# A nanobody against the strand and helices of a PqqD family chaperone

A methionine on a β-strand marked the middle of this binding site, its flexible, nonpolar side chain touched by all three CDR loops of the starting nanobody. It belonged to the target, the HPr-rel-A system PqqD family peptide chaperone of *Methyloversatilis discipulorum*.

Target sequence: MNRVLWSLVTPEAMSVVNWPDGSVLYNARTTTTTMLTRTAGAIVARLKAGAADTDALAGLWPADDDLPLLELLDALARHGILRAAD

Starting nanobody (VHH, 126 residues): EVQLVESGGGLVQPGGSLRLSCAASGRISSFFMMAWYRQAPGKGRELVAGITNEGLIIYADSVKGRFTISRDNAKNTLYLQMNSLRPEDTAVYYCAAVDARGRFGVPVTPESFDYWGQGTLVTVSS

Computed backbone of the complex, before any changes:
């Protein structure tokens, strides 16, 4: 059972624009632009609407999509984009 | 070892055009992102344009509508078409790339890029 709750570090300062080819994340607090893969952009866009646990984020993908979600979440957390909360 | 070699710089009058090329020694499809940066005298490197392996493109506001980034994976070459050049476009232009391994996102700051070319000088004289 995964009870980890994920949230954006500064959701009020982050803007994401999704394109068919990927996403652009802008953080107004740090004035940083980040180019995201499409899948990373989808996670950020979902978290703009509020925190979500790992199971909710897994539900964004079709069952036949073998996306390594935990690796993706960990990578985004290491870059300071999102964080895990208890 | 990845090598990036820029070419196509030179002297051009305001309103003119230049096309920069960046030849890569490795497969450019293996990069997460390639970009053009430029550095004017006395300034830091600034992003001009970037393109991801999925095809997402970004431009600095100062060059939108005038510059076009593109790539040719078969030729392992990144391009920058520069039109309507202005004196403030005078700078050394650098090609940069970042490896795709384990990457889901790359900040577009110079520190994010693993590989850099030697640069090509563009001078726009009034």
């Amino acid at each position: 059972m995964n009870r980890v709750l994920w949230s954006l570090v500064t959701p009020e300062a982050m803007s994401v624009v999704n394109w068919p080819d990927g996403s652009v994340l802008y953080n107004a607090r740090t004035t940083t632009t980040t180019m995201l893969t499409r899948t990373a952009g989808a996670i950020v866009a979902r978290l703009k609407a509020g925190a979500a646990d790992t199971d909710a984020l897994a539900g964004l993908w079709p069952a036949d999509d073998d996306l390594p979600l935990l690796e993706l979440l960990d990578a985004l957390a290491r870059h300071g984009i999102l964080r895990a909360a208890d | 070892e990845v090598q990036l070699v820029e070419s196509g710089g030179g002297l051009v009058q305001p309103g003119g055009s230049l096309r920069l090329s960046c030849a890569a020694s490795g497969r450019i499809s293996s990069f997460f992102m390639m970009a053009w940066y430029r550095q004017a005298p006395g300034k830091g490197r600034e992003l001009v344009a970037g393109i991801t392996n999925e095809g997402l493109i970004i431009y600095a506001d100062s060059v939108k509508g005038r510059f076009t980034i593109s790539r040719d994976n078969a030729k392992n070459t990144l391009y920058l078409q520069m039109n309507s050049l202005r004196p403030e476009d005078t700078a050394v232009y650098y090609c940069a790339a970042v490896d795709a391994r384990g990457r889901f996102g790359v900040p577009v700051t110079p520190e994010s890029f693993d590989y850099w070319g030697q640069g090509t000088l563009v001078t726009v004289s009034s």

All structures and binding effects here were computed rather than measured, and may be mistaken. Numbering runs sequentially along each chain, not by an antibody scheme.

At the start, the binder's CDR3 lay along the methionine's strand, with F104, V106 and V108 making backbone hydrogen bonds to target T37, M35 and T33, respectively. Each mutant was built on and compared with the best design so far, the incumbent. Mutations always refer to the binder.

## The face around target M35

In I58Y+V106N, the original isoleucine of CDR2 rested against target M35, and the valine paired with that residue's backbone. According to the model, the mutant likely diminished binding greatly. No reliable pose emerged. A bulky ring or a polar amide may have disturbed the fit around the methionine, but their effects could not be separated.

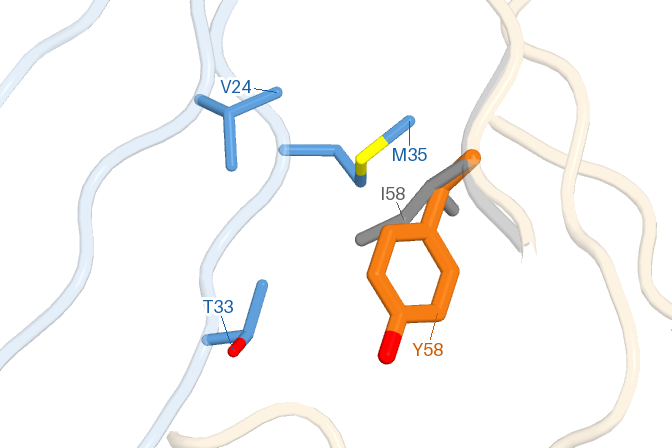
I58Y laid onto the earlier design's pose, with the old side chain gray, the new one orange, and target V24, T33 and M35 blue. Throughout, dashed lines are the polar contacts of just the one model drawn; some don't hold up in repeat predictions, and the text doesn't count them.

L56Y replaced a CDR2 leucine nestled against target W19, D21, G22, S23 and M35. This mutant looked like a step backward in predicted binding, and it could not be placed with confidence. The patch probably suited a compact aliphatic group better than a long, rigid phenol.

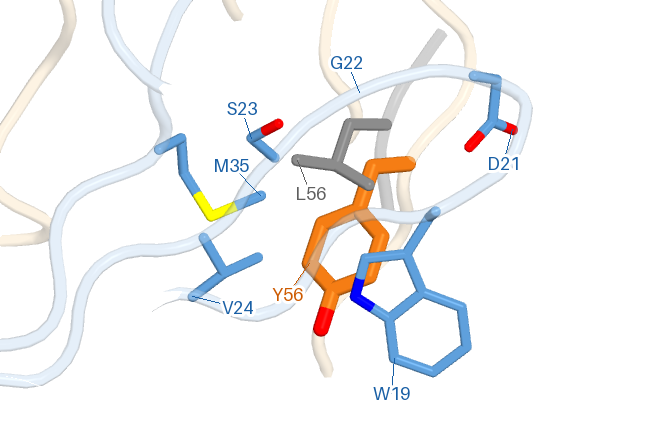
L56Y beside target W19, D21, G22, S23, V24 and M35.

## CDR3 along the target strand

D99S removed a negative charge from a CDR3 position with no consistent target contact. With it applied, binding was expected to stay about flat. The serine made no lasting contact either, suggesting that this charge mattered little to the interface. The incumbent kept its aspartate.

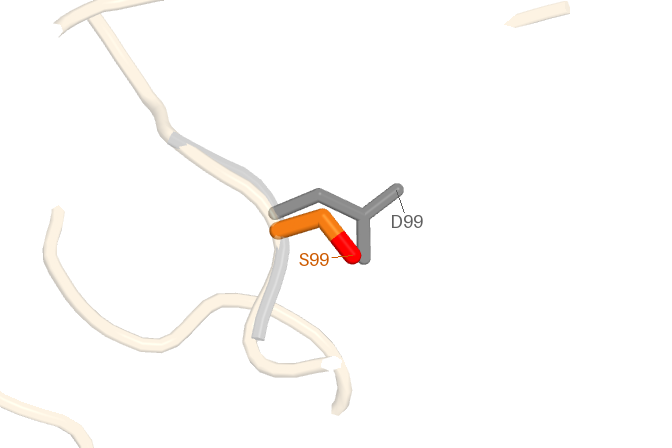
D99S, with no target residue near enough to be drawn.

F104Y+V106T altered two strand-pairing residues, of which the phenylalanine also leaned on target helix residues E71, L72 and A75. Predicted affinity fell sharply relative to the incumbent, and the pose became uncertain. Each mutation introduced a hydroxyl, which is costly to bury without a partner, so either could have been responsible.

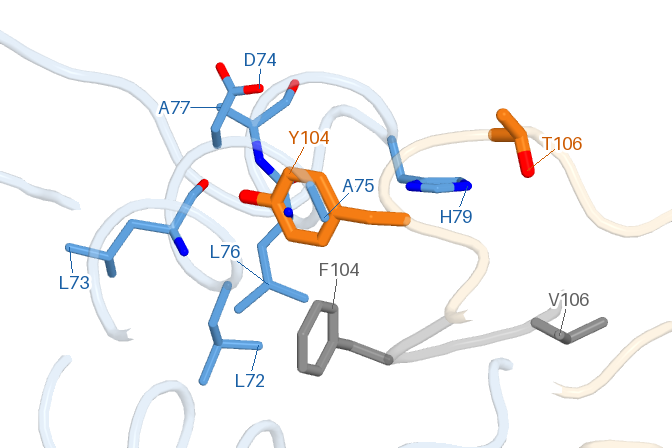
F104Y+V106T laid onto the earlier design's pose, near target L72, A75, L76 and H79.

R103T+V108Y changed an arginine that grazed target T37 and a valine that sat against target T33 and M35. Versus the incumbent, the mutant was predicted to bind far worse. There was no trustworthy pose to explain why, though tyrosine may have been too large for the spot beside the methionine.

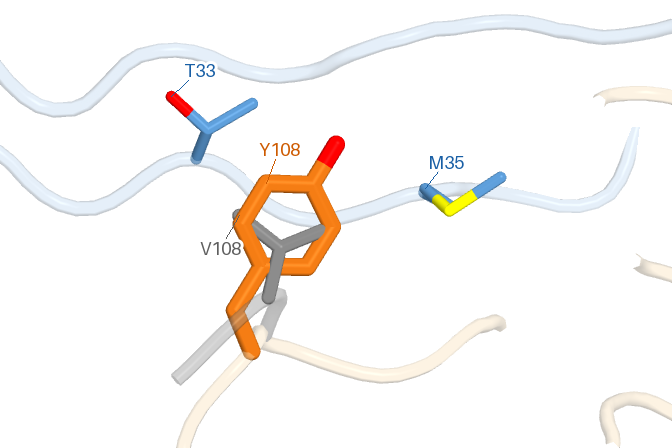
V108Y next to target T33 and M35.

I58G+G105W removed the isoleucine side chain from target M35 and put tryptophan in place of a glycine that skimmed target T34, M35 and L36. The model indicated much weaker binding and settled on no convincing arrangement. Lost packing in CDR2, crowding by the indole, or both could have accounted for it.

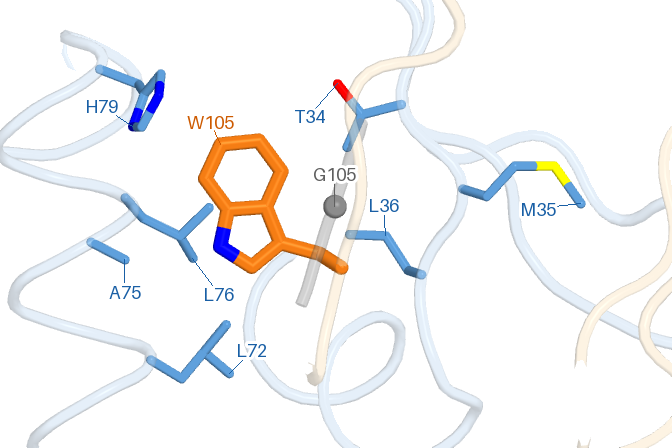
G105W among target T34, M35, L36, L72, A75, L76 and H79.

M33A+V108L shortened a CDR1 methionine that touched target M35 and lengthened the valine lying on target T33 and M35. In the prediction this looked like an improvement, and it became the incumbent. Binder L108 kept the valine's backbone bond and packing partners, while A33 had no regular contact. Elsewhere, binder F104 gained target I81 and binder L56 lost target D21. Redistributing bulk around the target methionine may have eased the fit, but neither mutation could be credited alone.

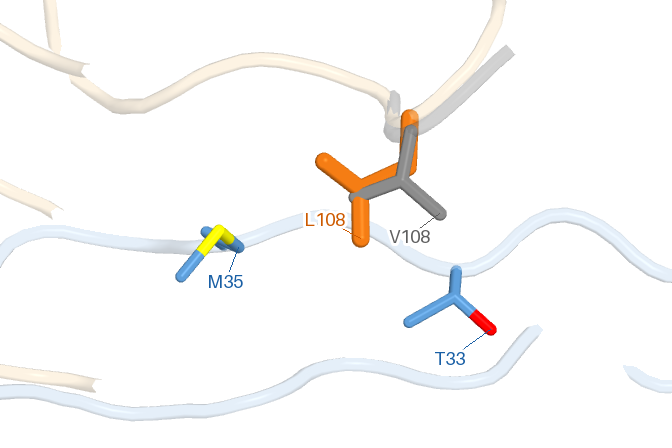
V108L against target T33 and M35.

## The margins of the strand

G102N+P107Q changed a glycine without stable target contacts and a proline that only brushed target T32, T33 and T34. With both applied, computed binding went up, and the pair was carried forward. Binder Q107 packed against target T32, T34 and H79, whereas N102 remained unengaged. Glutamine's reach from strand to helix offered a plausible reason, although either mutation might also have reshaped the loop.

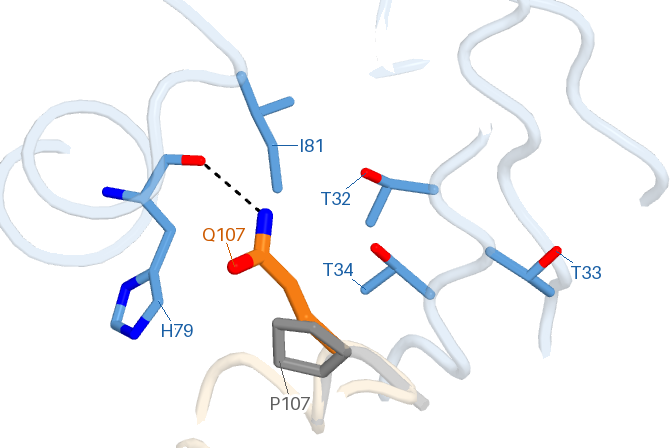
P107Q with target T32, T33, T34, H79 and I81.

I57V+T109N involved an isoleucine in glancing contact with target M35 and a threonine with no regular partner. Modelled affinity was roughly maintained, and the incumbent stayed. Neither new residue engaged the target steadily, and binder I58 lost its contact with target V24. Both mutated positions seemed peripheral enough to tolerate modest changes.

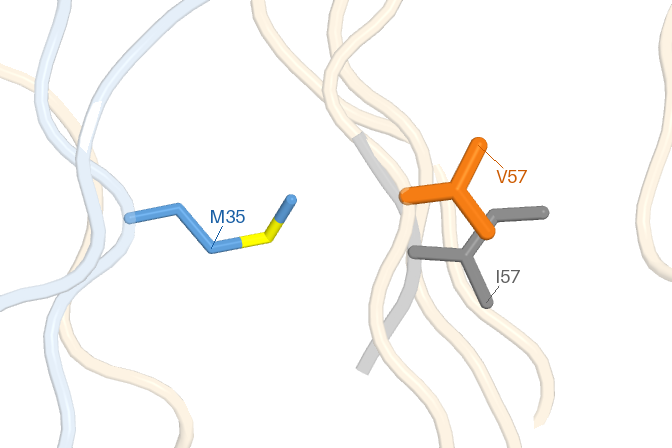
I57V near target M35.

## The strand-pairing side chains

F104Y+V106L enlarged the valine paired with target M35 and added a hydroxyl to the phenylalanine, which by now lay against target T34, L36, L76, H79 and I81. Against the incumbent, predicted binding was far worse. Both backbone pairings survived, and binder Y104 touched target A75, L76, H79 and I81, even hydrogen bonding to the histidine. The ring no longer reached target T34 or L36, so the new bond may have been poor compensation for lost packing. The leucine could also have contributed.

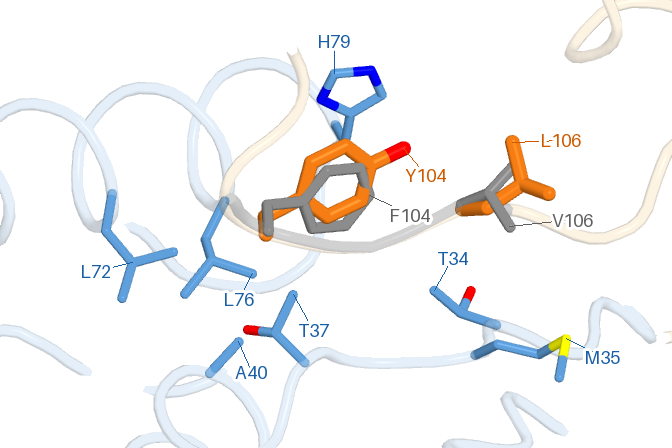
F104Y+V106L with target T34, M35, T37, L72, L76 and H79.

I58L+L108V exchanged an isoleucine on target V24 and M35 for its isomer, and returned the leucine on target T33 and M35 to valine. By the model's account, this likely had little effect on binding, and it was not kept. Binder L58 touched only the methionine, V108 preserved the leucine's contacts, and V106 gained packing on target M35. Similar aliphatic residues appeared broadly interchangeable here, hinting that the earlier gain had not depended on L108 alone.

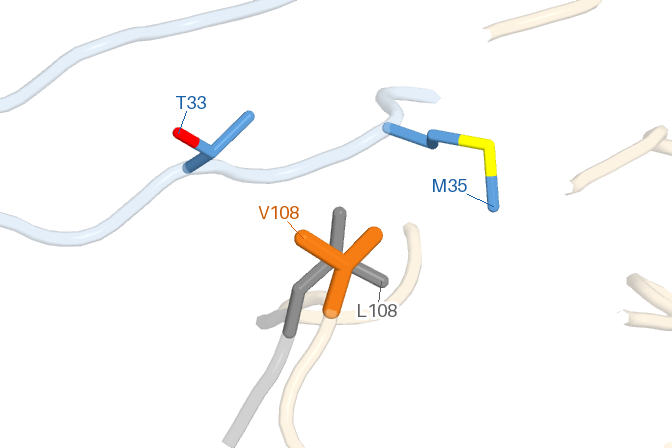
L108V beside target T33 and M35.

F104N+L108N put small amides in place of the ring between target strand and helix and the leucine on target T33 and M35. Frankly, the prediction looked like a long step backward. No dependable pose remained, perhaps because nonpolar packing had been removed from both ends of the paired segment.

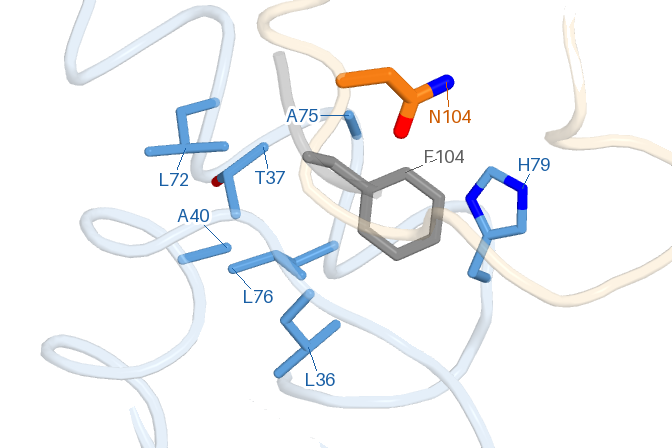
F104N, from the double mutant, near target L36, T37, L72, L76 and H79.

## The groove between strand and helix

F104N alone removed the ring that contacted target T34, L36, L76, H79 and I81. With this single mutation, binding was predicted to go down. The asparagine kept the backbone pairing with target T37 but packed only against target L72, and binder R103 lost a hydrogen bond to target T37. Backbone pairing apparently could not substitute for filling the groove. The larger loss in the preceding mutant suggested that L108N had done harm of its own.

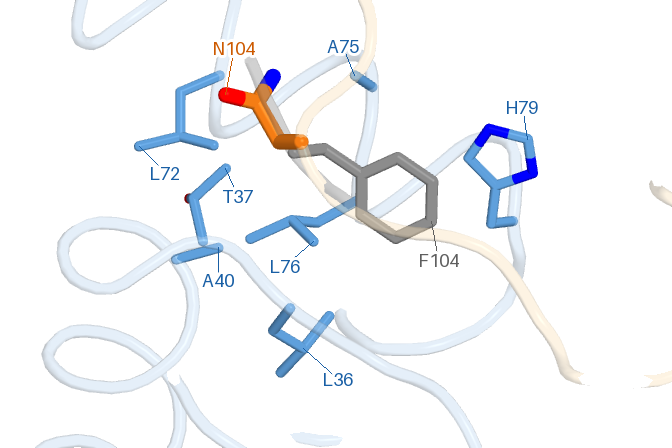
F104N alone, near target L36, T37, L72, L76 and H79.

F104M replaced the same groove-filling ring with a flexible, nonpolar chain. Computed affinity held about level, and the incumbent retained phenylalanine. The methionine preserved the hydrogen bonds to target T37 and lay against target A75, L76 and H79. Set beside the asparagine result, this implied that hydrophobic bulk mattered more than aromaticity.

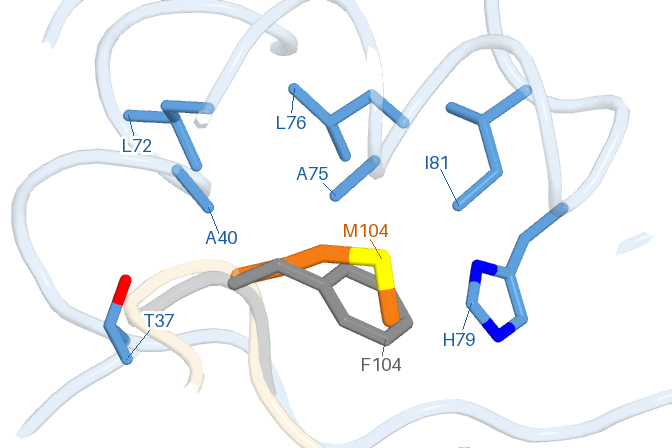
F104M with target T37, A75, L76, H79 and I81.

G105L added a side chain where glycine made only faint contact with target M35, L36 and T37. Compared with the incumbent, the mutant was predicted to bind better, and it took over. The leucine packed against target T34, L36, L76 and H79. Binder F104 gave up the last two for target P68 and E71, while binder R103 traded its hydrogen bond to target T37 for a salt bridge with target E71.

The gain probably came from two nonpolar side chains sharing the groove and helix surface, helped by the new charge pair. Tryptophan at this position may have been too large, though it had been tried only alongside I58G and in an earlier design.

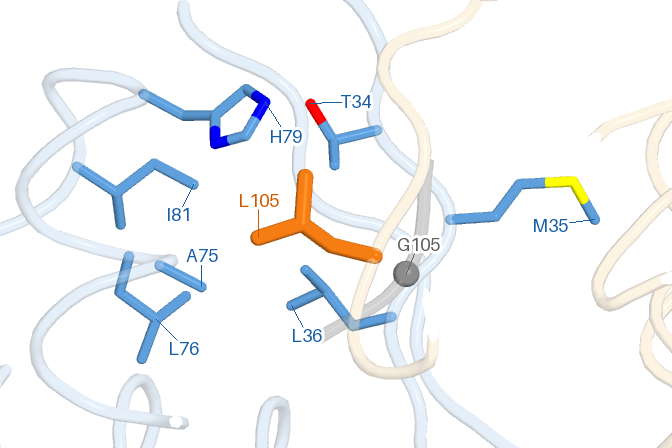
G105L among target T34, L36, A75, L76, H79 and I81.

## The cluster surrounding target M35

A33M+V106A restored methionine at a CDR1 position where alanine had no steady partner, and trimmed the valine paired with target M35. The model said that binding likely diminished, so neither mutation was kept. Binder M33 touched target M35 again, and A106 retained the backbone bond, so the contacts did not explain the loss. Renewed crowding or alanine's lower preference for β-structure were both possible.

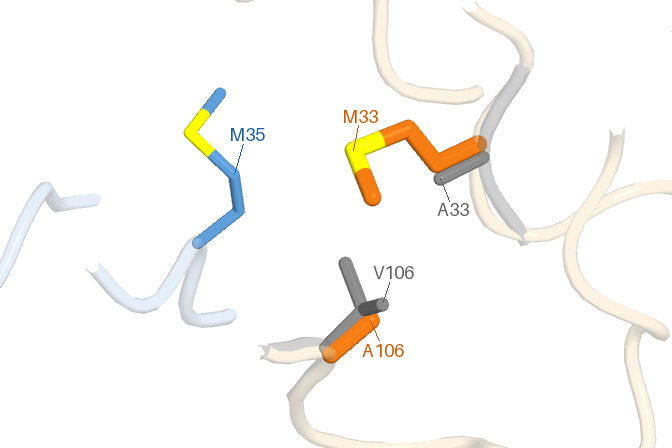
A33M+V106A around target M35.

T52Y+I58N changed two CDR2 residues that rested on target M35, the isoleucine also reaching target V24. Predicted affinity dropped steeply from the incumbent's. Binder Y52 still packed against the methionine, but N58 scarcely reached it. Binder L56 lost target D21, while Q107 picked up target T32. Thinner nonpolar cover at position 58 was a plausible cause, although the tyrosine's bulk could not be excluded.

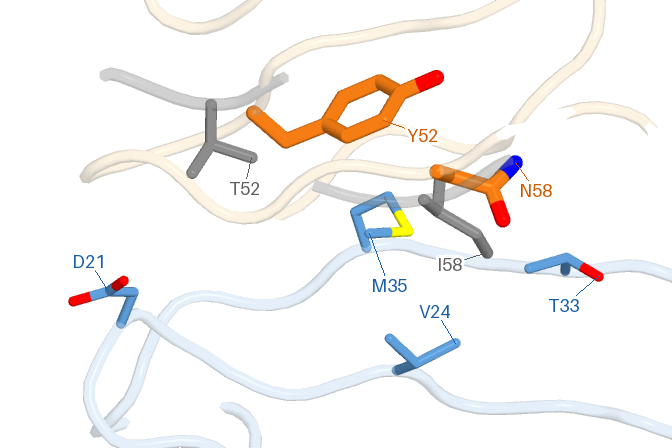
T52Y+I58N with target D21, V24, T33 and M35.

## The whole interface

The best design overall carried M33A+G102N+G105L+P107Q+V108L. It was predicted to bind far better than the start, with a confidently modelled interface.

Final sequence: EVQLVESGGGLVQPGGSLRLSCAASGRISSFFAMAWYRQAPGKGRELVAGITNEGLIIYADSVKGRFTISRDNAKNTLYLQMNSLRPEDTAVYYCAAVDARNRFLVQLTPESFDYWGQGTLVTVSS

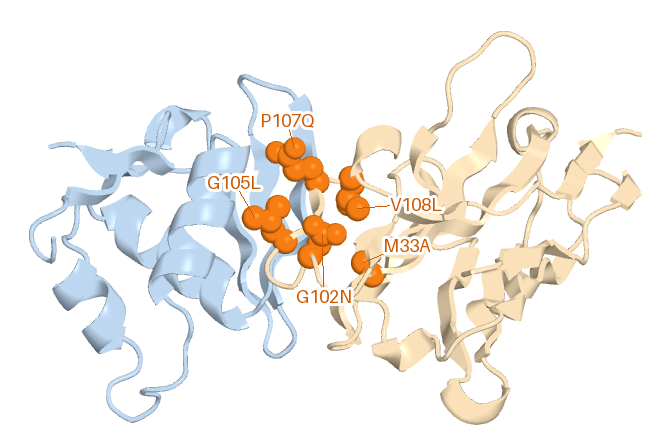
The final complex, with the target pale blue, the binder pale orange, and side chains that differ from the start as orange spheres.

The predictions favored a CDR3 whose positions 104, 106 and 108 paired backbone to backbone with target T37, M35 and T33. On that frame, they favored phenylalanine or methionine at 104 and leucine at 105, facing the groove and helix, with valine at 106 and leucine or valine at 108. Polar residues suited the margins, where binder Q107 reached target T34 and H79 and binder R103 met target E71.

In CDR2, the preferred arrangement had L56 on the patch around target W19, with T52 and an isoleucine or leucine at 58 covering target M35. A small residue at binder position 33 accompanied the better designs, though it was never tested alone.

The clearest things to avoid were tyrosine at 56 and asparagine at 104. Evidence from paired mutations also argued against tyrosine at 52, 58, 104 or 108, tryptophan at 105, glycine at 58, asparagine at 58 or 108, and replacing V106. Overall, the predictions favored well-fitted nonpolar side chains on an intact strand pairing.